# Shaping a minibinder against a LysR substrate-binding domain

The target is a LysR substrate-binding domain-containing protein from Acetobacter nitrogenifigens, and the sequence used here may cover just one domain of it. The site in question brings together the strand at the start of its chain, neighbouring strands, and several helical stretches, including the C-terminal helix and the loop leading into it.

Target sequence: MFLTYAHRHVSLRLEDGQFEFLTVASDQAIPVVAPELVVDDIRHDGRSVLASAIAGELTLPYASYGGESFFGLALRRLFDLSPSFRRTTVHENSIAHGLKAICMSGGGVCWLPRSLVAAELASGALVQASTDPRWILDLDIRLYRAAEGGKSAVAASLWDRARRLATR

The starting minibinder, 68 residues long: MLEALVKLLDLSIEEVENGKFDPSPEDLNVLKELFSGYEGHDFDKDPYLSPEAKKAAKKILKYIKEHQ

Here is the predicted structure of the unmutated complex.
Amino acid sequence: MFLTYAHRHVSLRLEDGQFEFLTVASDQAIPVVAPELVVDDIRHDGRSVLASAIAGELTLPYASYGGESFFGLALRRLFDLSPSFRRTTVHENSIAHGLKAICMSGGGVCWLPRSLVAAELASGALVQASTDPRWILDLDIRLYRAAEGGKSAVAASLWDRARRLATR
Amino acid sequence: MLEALVKLLDLSIEEVENGKFDPSPEDLNVLKELFSGYEGHDFDKDPYLSPEAKKAAKKILKYIKEHQ
């Protein structure tokens, strides 16, 4: 039994009929960056760097999930539907917590779950590189279980609770 | 993600504590899988968690650490 992010237009690599799921919540992956980003020894306002990269005025350092991860596939689709921006991939990590650390140290822009960065957004340790909905990835949070369930009372109780939440 | 996890586990913690003295090894594995990657999370600074959810999350993580 596990929770994971999902997107209606991105397939997860799960075997058909081996798992069932409930959608229990939503989240968003948002473009975040340090409040000041240094590129080629020039200081940039983190809130403006994505617009500058779209205008071709900046090659934006980008911390990527990698092309085969769920987030990497979902973001590639988002980027294909959005204006081009100049970027260079400076780091790759399939785990959002690893990318958060790079982003907070001024390594570049990253798309991170809003729920993962809520405290840093509130404190100003991170800022949004854009608030334009075109750059925001809507996410489902799904609870998965094996179709052939185990004996865990905790897992059964969680599934029943998740089913009630999903019917709201 | 963490808010959804803690909300679900908050109710499960009450059931485990009220209904059982010892959770099964399978229950512990479910809890470990669900909580993977949150051991260092600062629950006190999370603006999305209720006070009850923060307490439940800390309690679950402490329990998992004690039974590793």
């Amino acid at each position: 039994m596990f929770l994971t992010y999902a997107h209606r237009h991105v397939s997860l690599r799960l075997e058909d009929g081996q798992f069932e799921f409930l959608t229990v919540a939503s989240d968003q992956a948002i473009p975040v960056v340090a409040p000041e980003l240094v590129v080629d020894d020039i200081r940039h306002d983190g809130r403006s760097v994505l617009a500058s990269a779209i205008a071709g005025e900046l090659t934006l350092p980008y911390a990527s999930y990698g092309g085969e991860s769920f987030f990497g596939l979902a973001l590639r689709r988002l980027f294909d539907l959005s204006p081009s921006f100049r970027r260079t991939t400076v780091h790759e990590n399939s785990i959002a917590h690893g990318l958060k650390a790079i982003c907070m140290s001024g390594g570049g822009v990253c798309w991170l779950p809003r729920s993962l960065v809520a405290a840093e957004l509130a404190s100003g340790a991170l800022v949004q590189a854009s608030t334009d909905p075109r750059w925001i990835l809507d996410l489902d949070i799904r609870l998965y279980r094996a179709a052939e369930g185990g004996k865990s009372a905790v897992a059964a109780s969680l599934w029943d609770r998740a089913r009630r939440l999903a019917t709201r | 993600m963490l808010e959804a996890l803690v909300k679900l586990l908050d109710l499960s913690i009450e059931e485990v504590e009220n209904g059982k003295f010892d959770p099964s090894p399978e229950d512990l594995n479910v809890l470990k899988e669900l909580f993977s990657g949150y051991e260092g999370h600062d629950f006190d600074k999370d603006p999305y968690l209720s006070p009850e959810a923060k307490k439940a999350a800390k309690k679950i993580l402490k329990y998992i650490k004690e039974h590793q």

Every structure and every binding outcome described here is a computational prediction, and none comes from an assay. Each trial makes several swaps in the best design so far and is compared with that design. Swaps always refer to binder residues. At the outset, the binder has no reliable placement on the target.

## The binder's helices and loops

Trial 1 makes L8->I/L11->M/E15->F/E26->Q, and computed binding goes down. In helix 1, two leucines change shape and a glutamate becomes aromatic, while helix 2 loses a negative charge. Neither design is placed with confidence, so contacts cannot explain the decline.

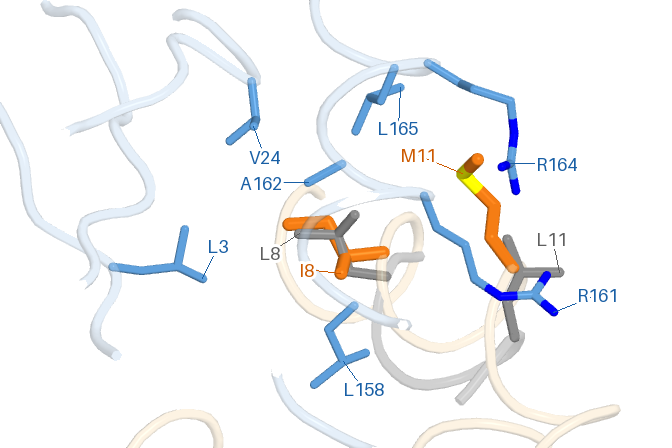
L8->I/L11->M near target L3, V24, L158, R161 and L165, with old side chains in gray, new ones in orange and target residues in blue. Dashes in these pictures mark polar contacts in a single prediction; the discussion ignores those that don't recur across predictions.

With M1->N/V30->I in trial 2, computed binding also goes down. The binder's first residue turns polar, and a valine in helix 2 grows by one carbon. The placement remains too uncertain to interpret, and the starting design is kept.

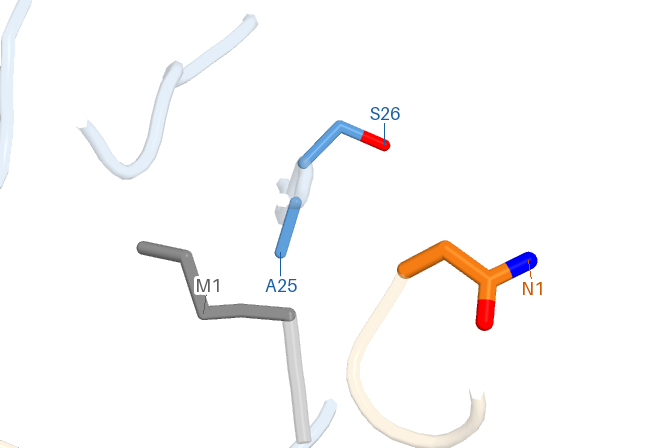
M1->N near target A25 and S26, with the old binder laid onto the new pose.

Trial 3 tries G40->D/Y48->N, both in loops, and computed binding goes up sharply. The binder now has a defined position. Its N48 hydrogen-bonds to the backbone of target L116, A118 and A119, and also to target E120, whereas D40 makes no lasting contact.

Asparagine's compact amide can both donate and accept hydrogen bonds, which plausibly suits this stretch of backbone better than a bulky tyrosine. Still, replacing a glycine can stiffen a loop, so D40 may contribute indirectly. Both swaps are carried forward.

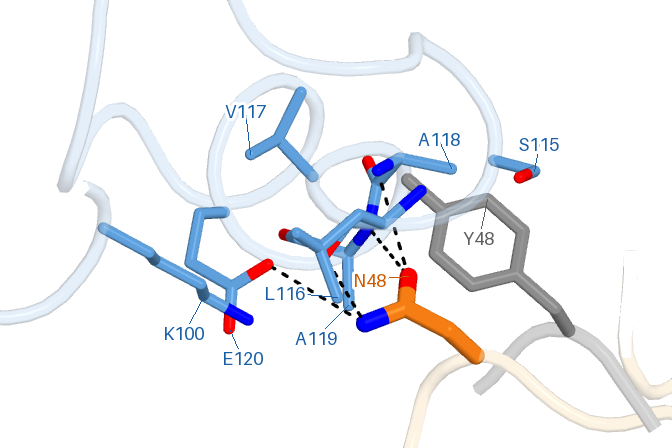
Y48->N beside target L116, A118, A119 and E120, with the old binder laid onto the new pose.

## The target's first strand and C-terminal helix

Trial 4 introduces L5->F/E26->R, and computed binding goes far down. Binder L5 rests against target L3, and binder E26 lies against target K151 and S152. After the swaps, the binder has no dependable placement. The ring may crowd the strand, or the arginine may be repelled by the nearby lysine.

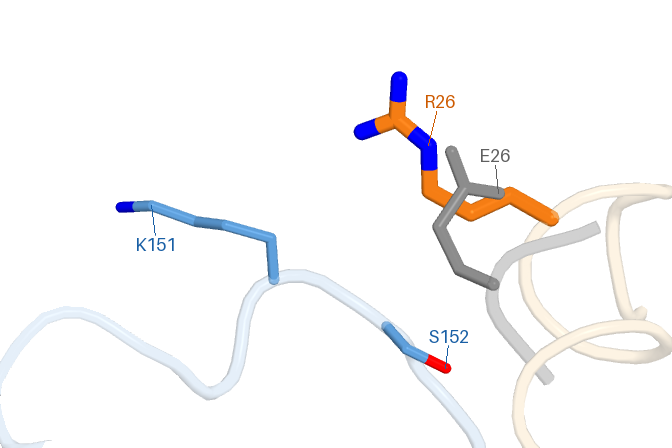
E26->R next to target K151 and S152.

In trial 5, L8->F/L9->A/D27->F/E33->A sends computed binding steeply down. Before the swaps, binder L8 sits against target V24, L158 and L165, while L9 only grazes the target. Binder D27 hydrogen-bonds to target S152 and the backbone of A153 and V154, and binder E33 to the backbone of target M1. Phenylalanine and alanine side chains cannot make those bonds, which may be why the pose becomes uncertain.

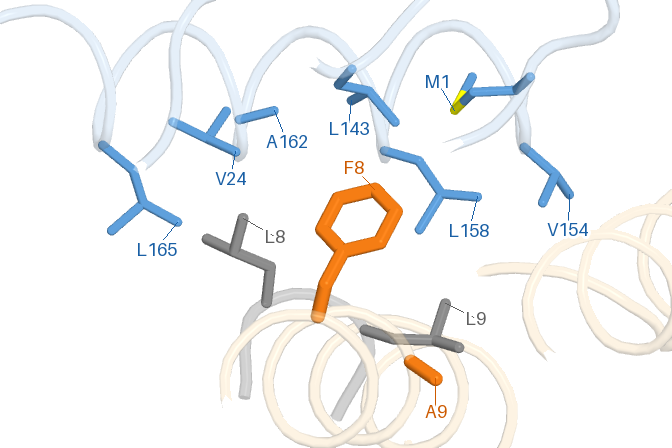
L8->F/L9->A among target V24, V154, L158 and L165.

Trial 6 tests L5->P/E26->M, and computed binding goes down by a wide margin. The contacts with target L3, K151 and S152 give way to an unreliable pose. Proline lacks a backbone NH and may distort helix 1, while methionine removes a negative charge beside the target's lysine.

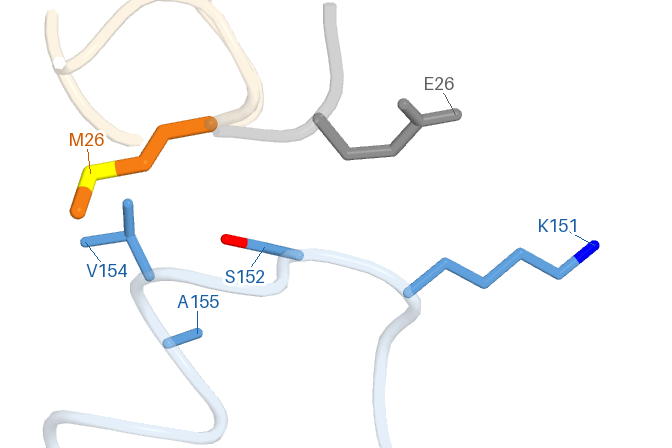
E26->M near target K151 and S152, with the variant laid onto the earlier pose.

After I13->S/V16->T/E26->D/L34->Q in trial 7, computed binding is far lower. In the best design so far, I13 brushes target V154, V16 meets target A153 and V154, and L34 lies against target M1 and F2. All three become polar as E26 shortens, and no clear placement survives. Lost hydrophobic cover is a reasonable explanation, though no single swap can be blamed.

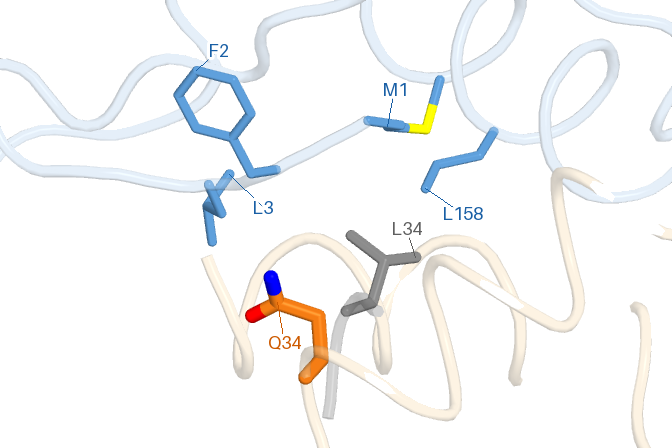
L34->Q near target M1, F2 and L158, with the variant laid onto the earlier pose.

Trial 8 pairs E15->L/V30->D, and computed binding goes down heavily. Binder E15 forms a hydrogen bond with target S157 and a salt bridge with R161, whereas leucine holds no steady contact. Binder V30 nestles against target S152 and A155, and aspartate exchanges that packing for a hydrogen bond to S152. The new bond apparently does not pay for what is lost, perhaps partly because stripping water from a carboxylate is costly.

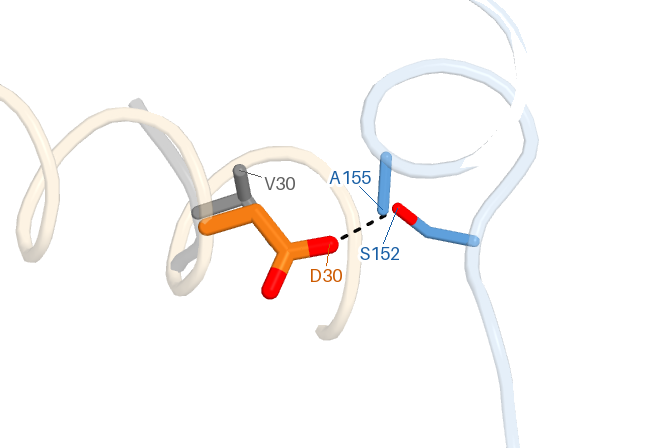
V30->D beside target S152 and A155.

For F21->I/L34->V, trial 9 shows a large drop in computed binding. Binder F21 covers target V154, and L34 reaches target M1 and F2, but the variant cannot be placed reliably. Both replacements are smaller and branch close to the backbone, so staying hydrophobic seems insufficient when reach and shape change.

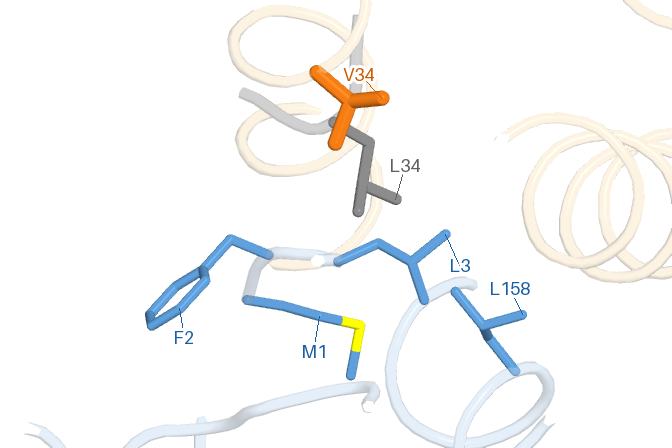
L34->V near target M1, F2 and L158, with the variant laid onto the earlier pose.

## The target's strands and exposed backbone

Trial 10 makes M1->L/N48->I, and computed binding goes sharply down. The binder's M1 lies across target L3, T4, Y5 and I141, a surface that branched leucine may follow less easily. At binder position 48, isoleucine has no amide for the hydrogen bonds around target L116 to E120. The variant's position is unresolved, so either change could matter.

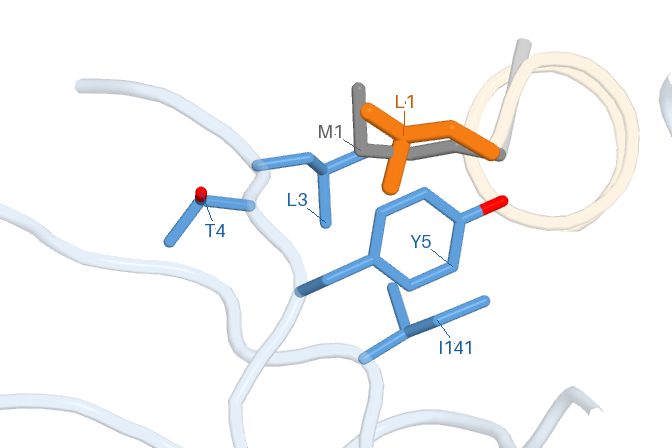
Binder M1->L beside target L3, T4, Y5 and I141.

D27->H/L34->Y, in trial 11, takes computed binding far down. Rings replace both the small acceptor beside target S152 and the leucine against target M1 and F2, leaving no trustworthy pose. Binder D27 appears to cap the start of the target's C-terminal helix, where backbone NH groups lack partners, and histidine may be the wrong shape for that role.

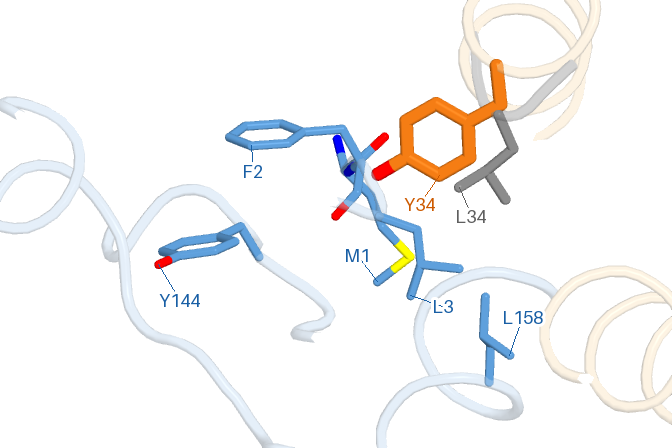
L34->Y near target M1, F2, Y144 and L158, with the variant laid onto the earlier pose.

Trial 12 combines A4->R/S12->G/V30->Y/N48->F, and computed binding falls a long way. Binder A4 only skims target A25, but S12 hydrogen-bonds to target S157 and the backbone of L158. The swaps remove the polar groups of S12 and N48 and put a large ring where V30 meets target S152 and A155. With the placement now uncertain, these effects cannot be separated.

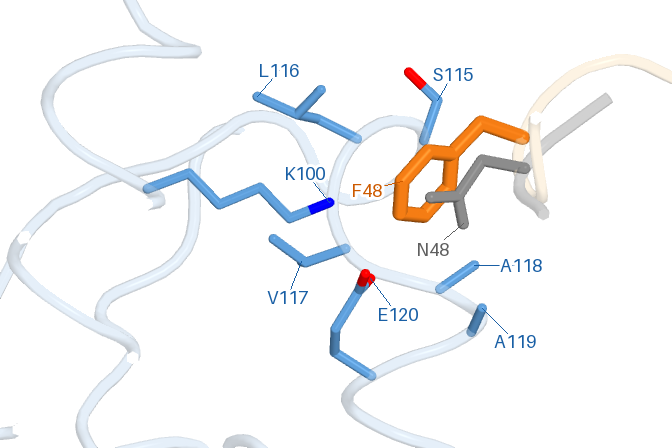
N48->F near target L116, A118, A119 and E120, with the variant laid onto the earlier pose.

With D27->W/E33->R in trial 13, computed binding again goes down greatly. Both original carboxylates accept hydrogen bonds from the target's backbone, D27 at A153 and V154, and E33 at M1. Tryptophan and arginine are bulky donors, which probably suits neither spot, and the binder loses its defined position.

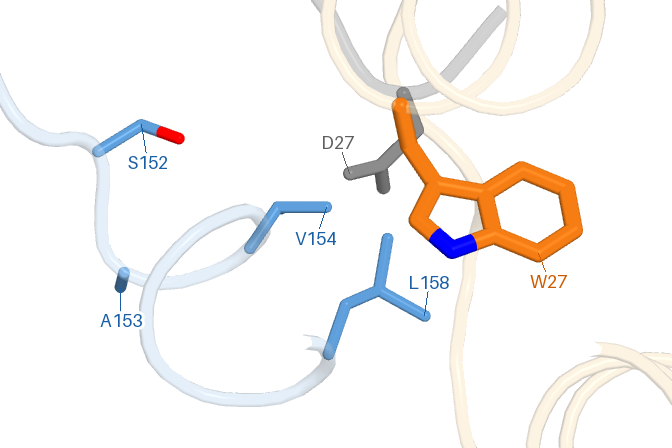
D27->W beside target S152, A153, V154 and L158.

## Along the target from S152 to R161

Trial 14 applies L11->G/S12->A, and computed binding goes up. Binder L11 gives up its packing against target R161, and S12 its hydrogen bonds to target S157 and L158. Neither new residue keeps a steady contact.

Target R161, however, finds other binder partners: a hydrogen bond from the K7 backbone, packing from L8 and a salt bridge from D10. Trimming helix 1 may give the arginine room to settle differently, so the benefit can appear away from the swapped residues. Both swaps join the best design so far.

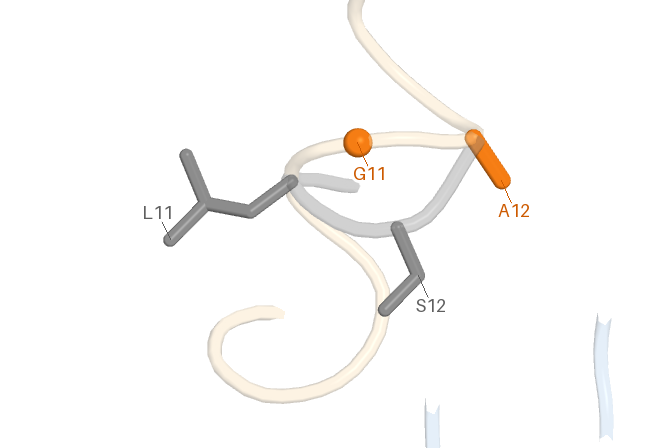
L11->G/S12->A, with the old binder laid onto the new pose and no target residue close enough to draw.

In trial 15, D10->W/D27->E drives computed binding far down. Tryptophan loses the salt bridge to target R161 and finds no stable replacement. Binder E27 still touches target S152 and V154 but makes none of aspartate's hydrogen bonds, and binder F21 and L31 come away from V154. Since the charge at position 27 is unchanged, side-chain length seems to matter there.

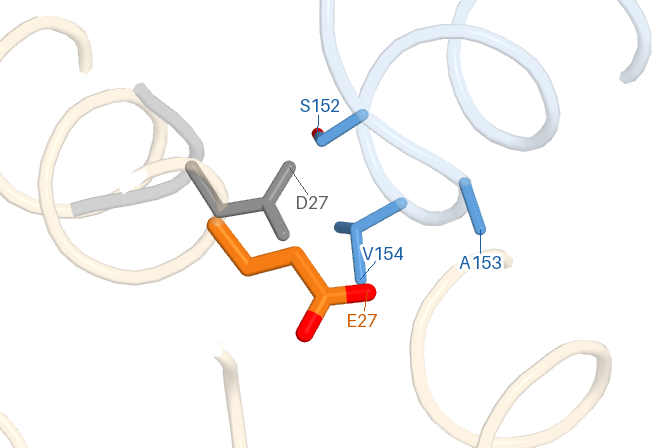
D27->E beside target S152, A153 and V154.

Trial 16 brings E33->M/L34->I, and computed binding goes down steeply. Binder M33 merely grazes target M1, where glutamate hydrogen-bonds to the backbone. Binder I34 keeps leucine's contact with target M1 but no longer reaches L158. Even an isomer of leucine may be unable to span the gap between the target's N-terminus and its helix.

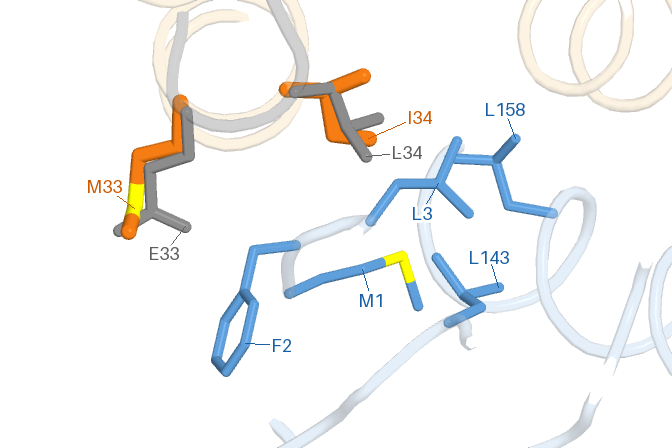
E33->M/L34->I among target M1, F2, L143 and L158.

Under L8->A/N48->E in trial 17, computed binding drops greatly. Binder L8 fits against target V24, L158, R161 and A162, while alanine only brushes L158 and R161. Binder E48 loses asparagine's hydrogen bonds and hardly reaches target S115 and A118. The whole binder shifts: A12 and I13 gain packing on the target helix, but K7 and D10 release target R161, and binder M1 leaves target T4. The original pair may help hold the binder in register.

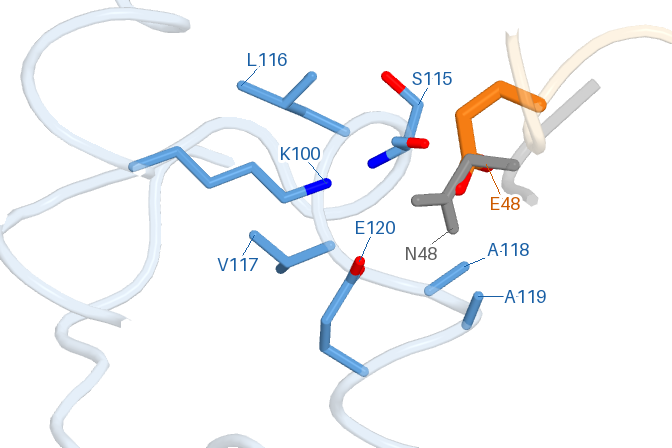
N48->E near target S115, L116, A118 and E120.

Trial 18 makes D10->E/F21->Y, and computed binding goes far down. Binder E10 loses the salt bridge with target R161, and Y21 the packing against target V154, with neither finding a steady alternative. An extra methylene may misplace the charge, and a hydroxyl may be unwelcome beside valine. Chemically conservative swaps can still carry a large predicted cost.

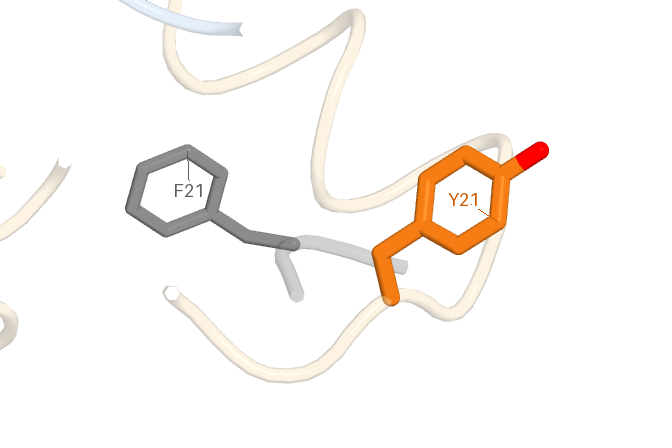
F21->Y, with the old binder laid onto the new pose and no target residue close enough to draw.

Trial 19 makes A4->I/F21->I/D27->N/L34->M, and computed binding goes up. Where A4 skims target A25, I4 packs against target L3 and I141. Binder I21 touches target A153 as well as V154. Binder N27 retains the hydrogen bonds to target S152 and the A153 and V154 backbone, suggesting that aspartate's geometry matters more than its charge. Flexible M34 keeps target M1 and L158 and adds F2 and L143.

Helix 1 also adjusts. The backbone bond to target R161 passes from binder K7 to G11, binder A12 meets target L158, and binder E15 regains its bond to target S157, while binder L8 leaves target V24 and L158. All four swaps are kept and share the credit. F21->I also appears in trial 9, a reminder that one swap cannot be judged from the fate of its group.

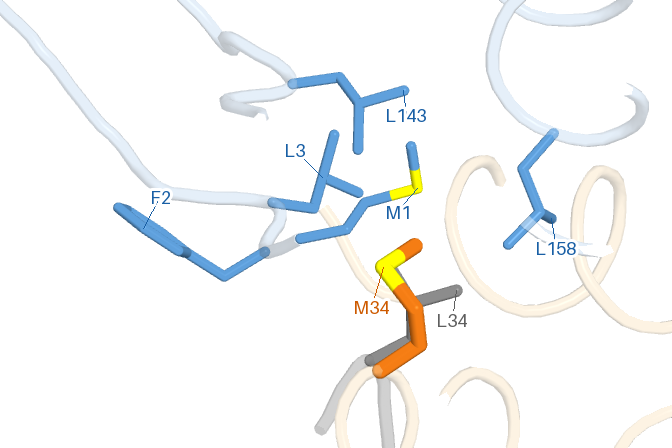
L34->M among target M1, F2, L3, L143 and L158.

## The whole interface

The design from trial 19 is the best overall, with a confidently predicted interface and computed binding far above the start. It carries A4->I/L11->G/S12->A/F21->I/D27->N/L34->M/G40->D/Y48->N.

Final sequence: MLEILVKLLDGAIEEVENGKIDPSPENLNVLKEMFSGYEDHDFDKDPNLSPEAKKAAKKILKYIKEHQ

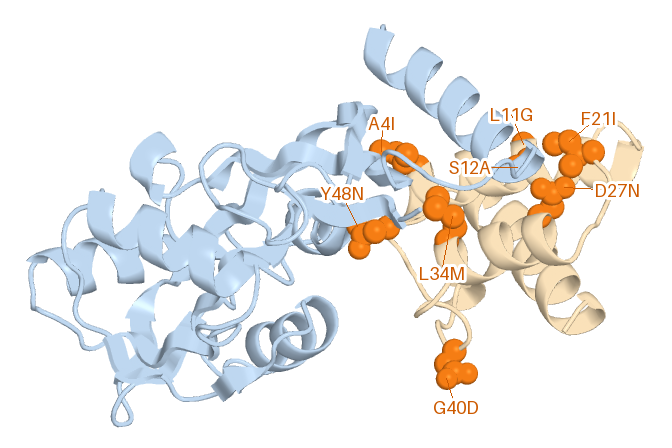
The final complex, with the target in pale blue, the binder in pale orange and side chains that differ from the start as orange spheres.

The predictions favor short polar side chains where the target exposes backbone: asparagine at binder position 48, facing target L116 to E120, and asparagine or aspartate at position 27, facing target S152 to V154. Glutamate at binder position 15 suits target S157 and R161, and small residues at 11 and 12 appear to leave room for that helix.

Elsewhere they favor hydrophobic side chains with the proper reach. Binder M1, I4 and L5 cover the strands around target L3, and binder L8 and L9 line the C-terminal helix. Binder I21, V30 and L31 surround target V154, and methionine at 34 links the target's N-terminus to L143 and L158.

Although every swap is tested in company, the predictions consistently disfavor designs with rings or glutamate at binder positions 27 and 48, or with polar, aromatic or beta-branched residues at 34. They also disfavor those that replace the leucines at 5 and 8 or the glutamates at 15, 26 and 33.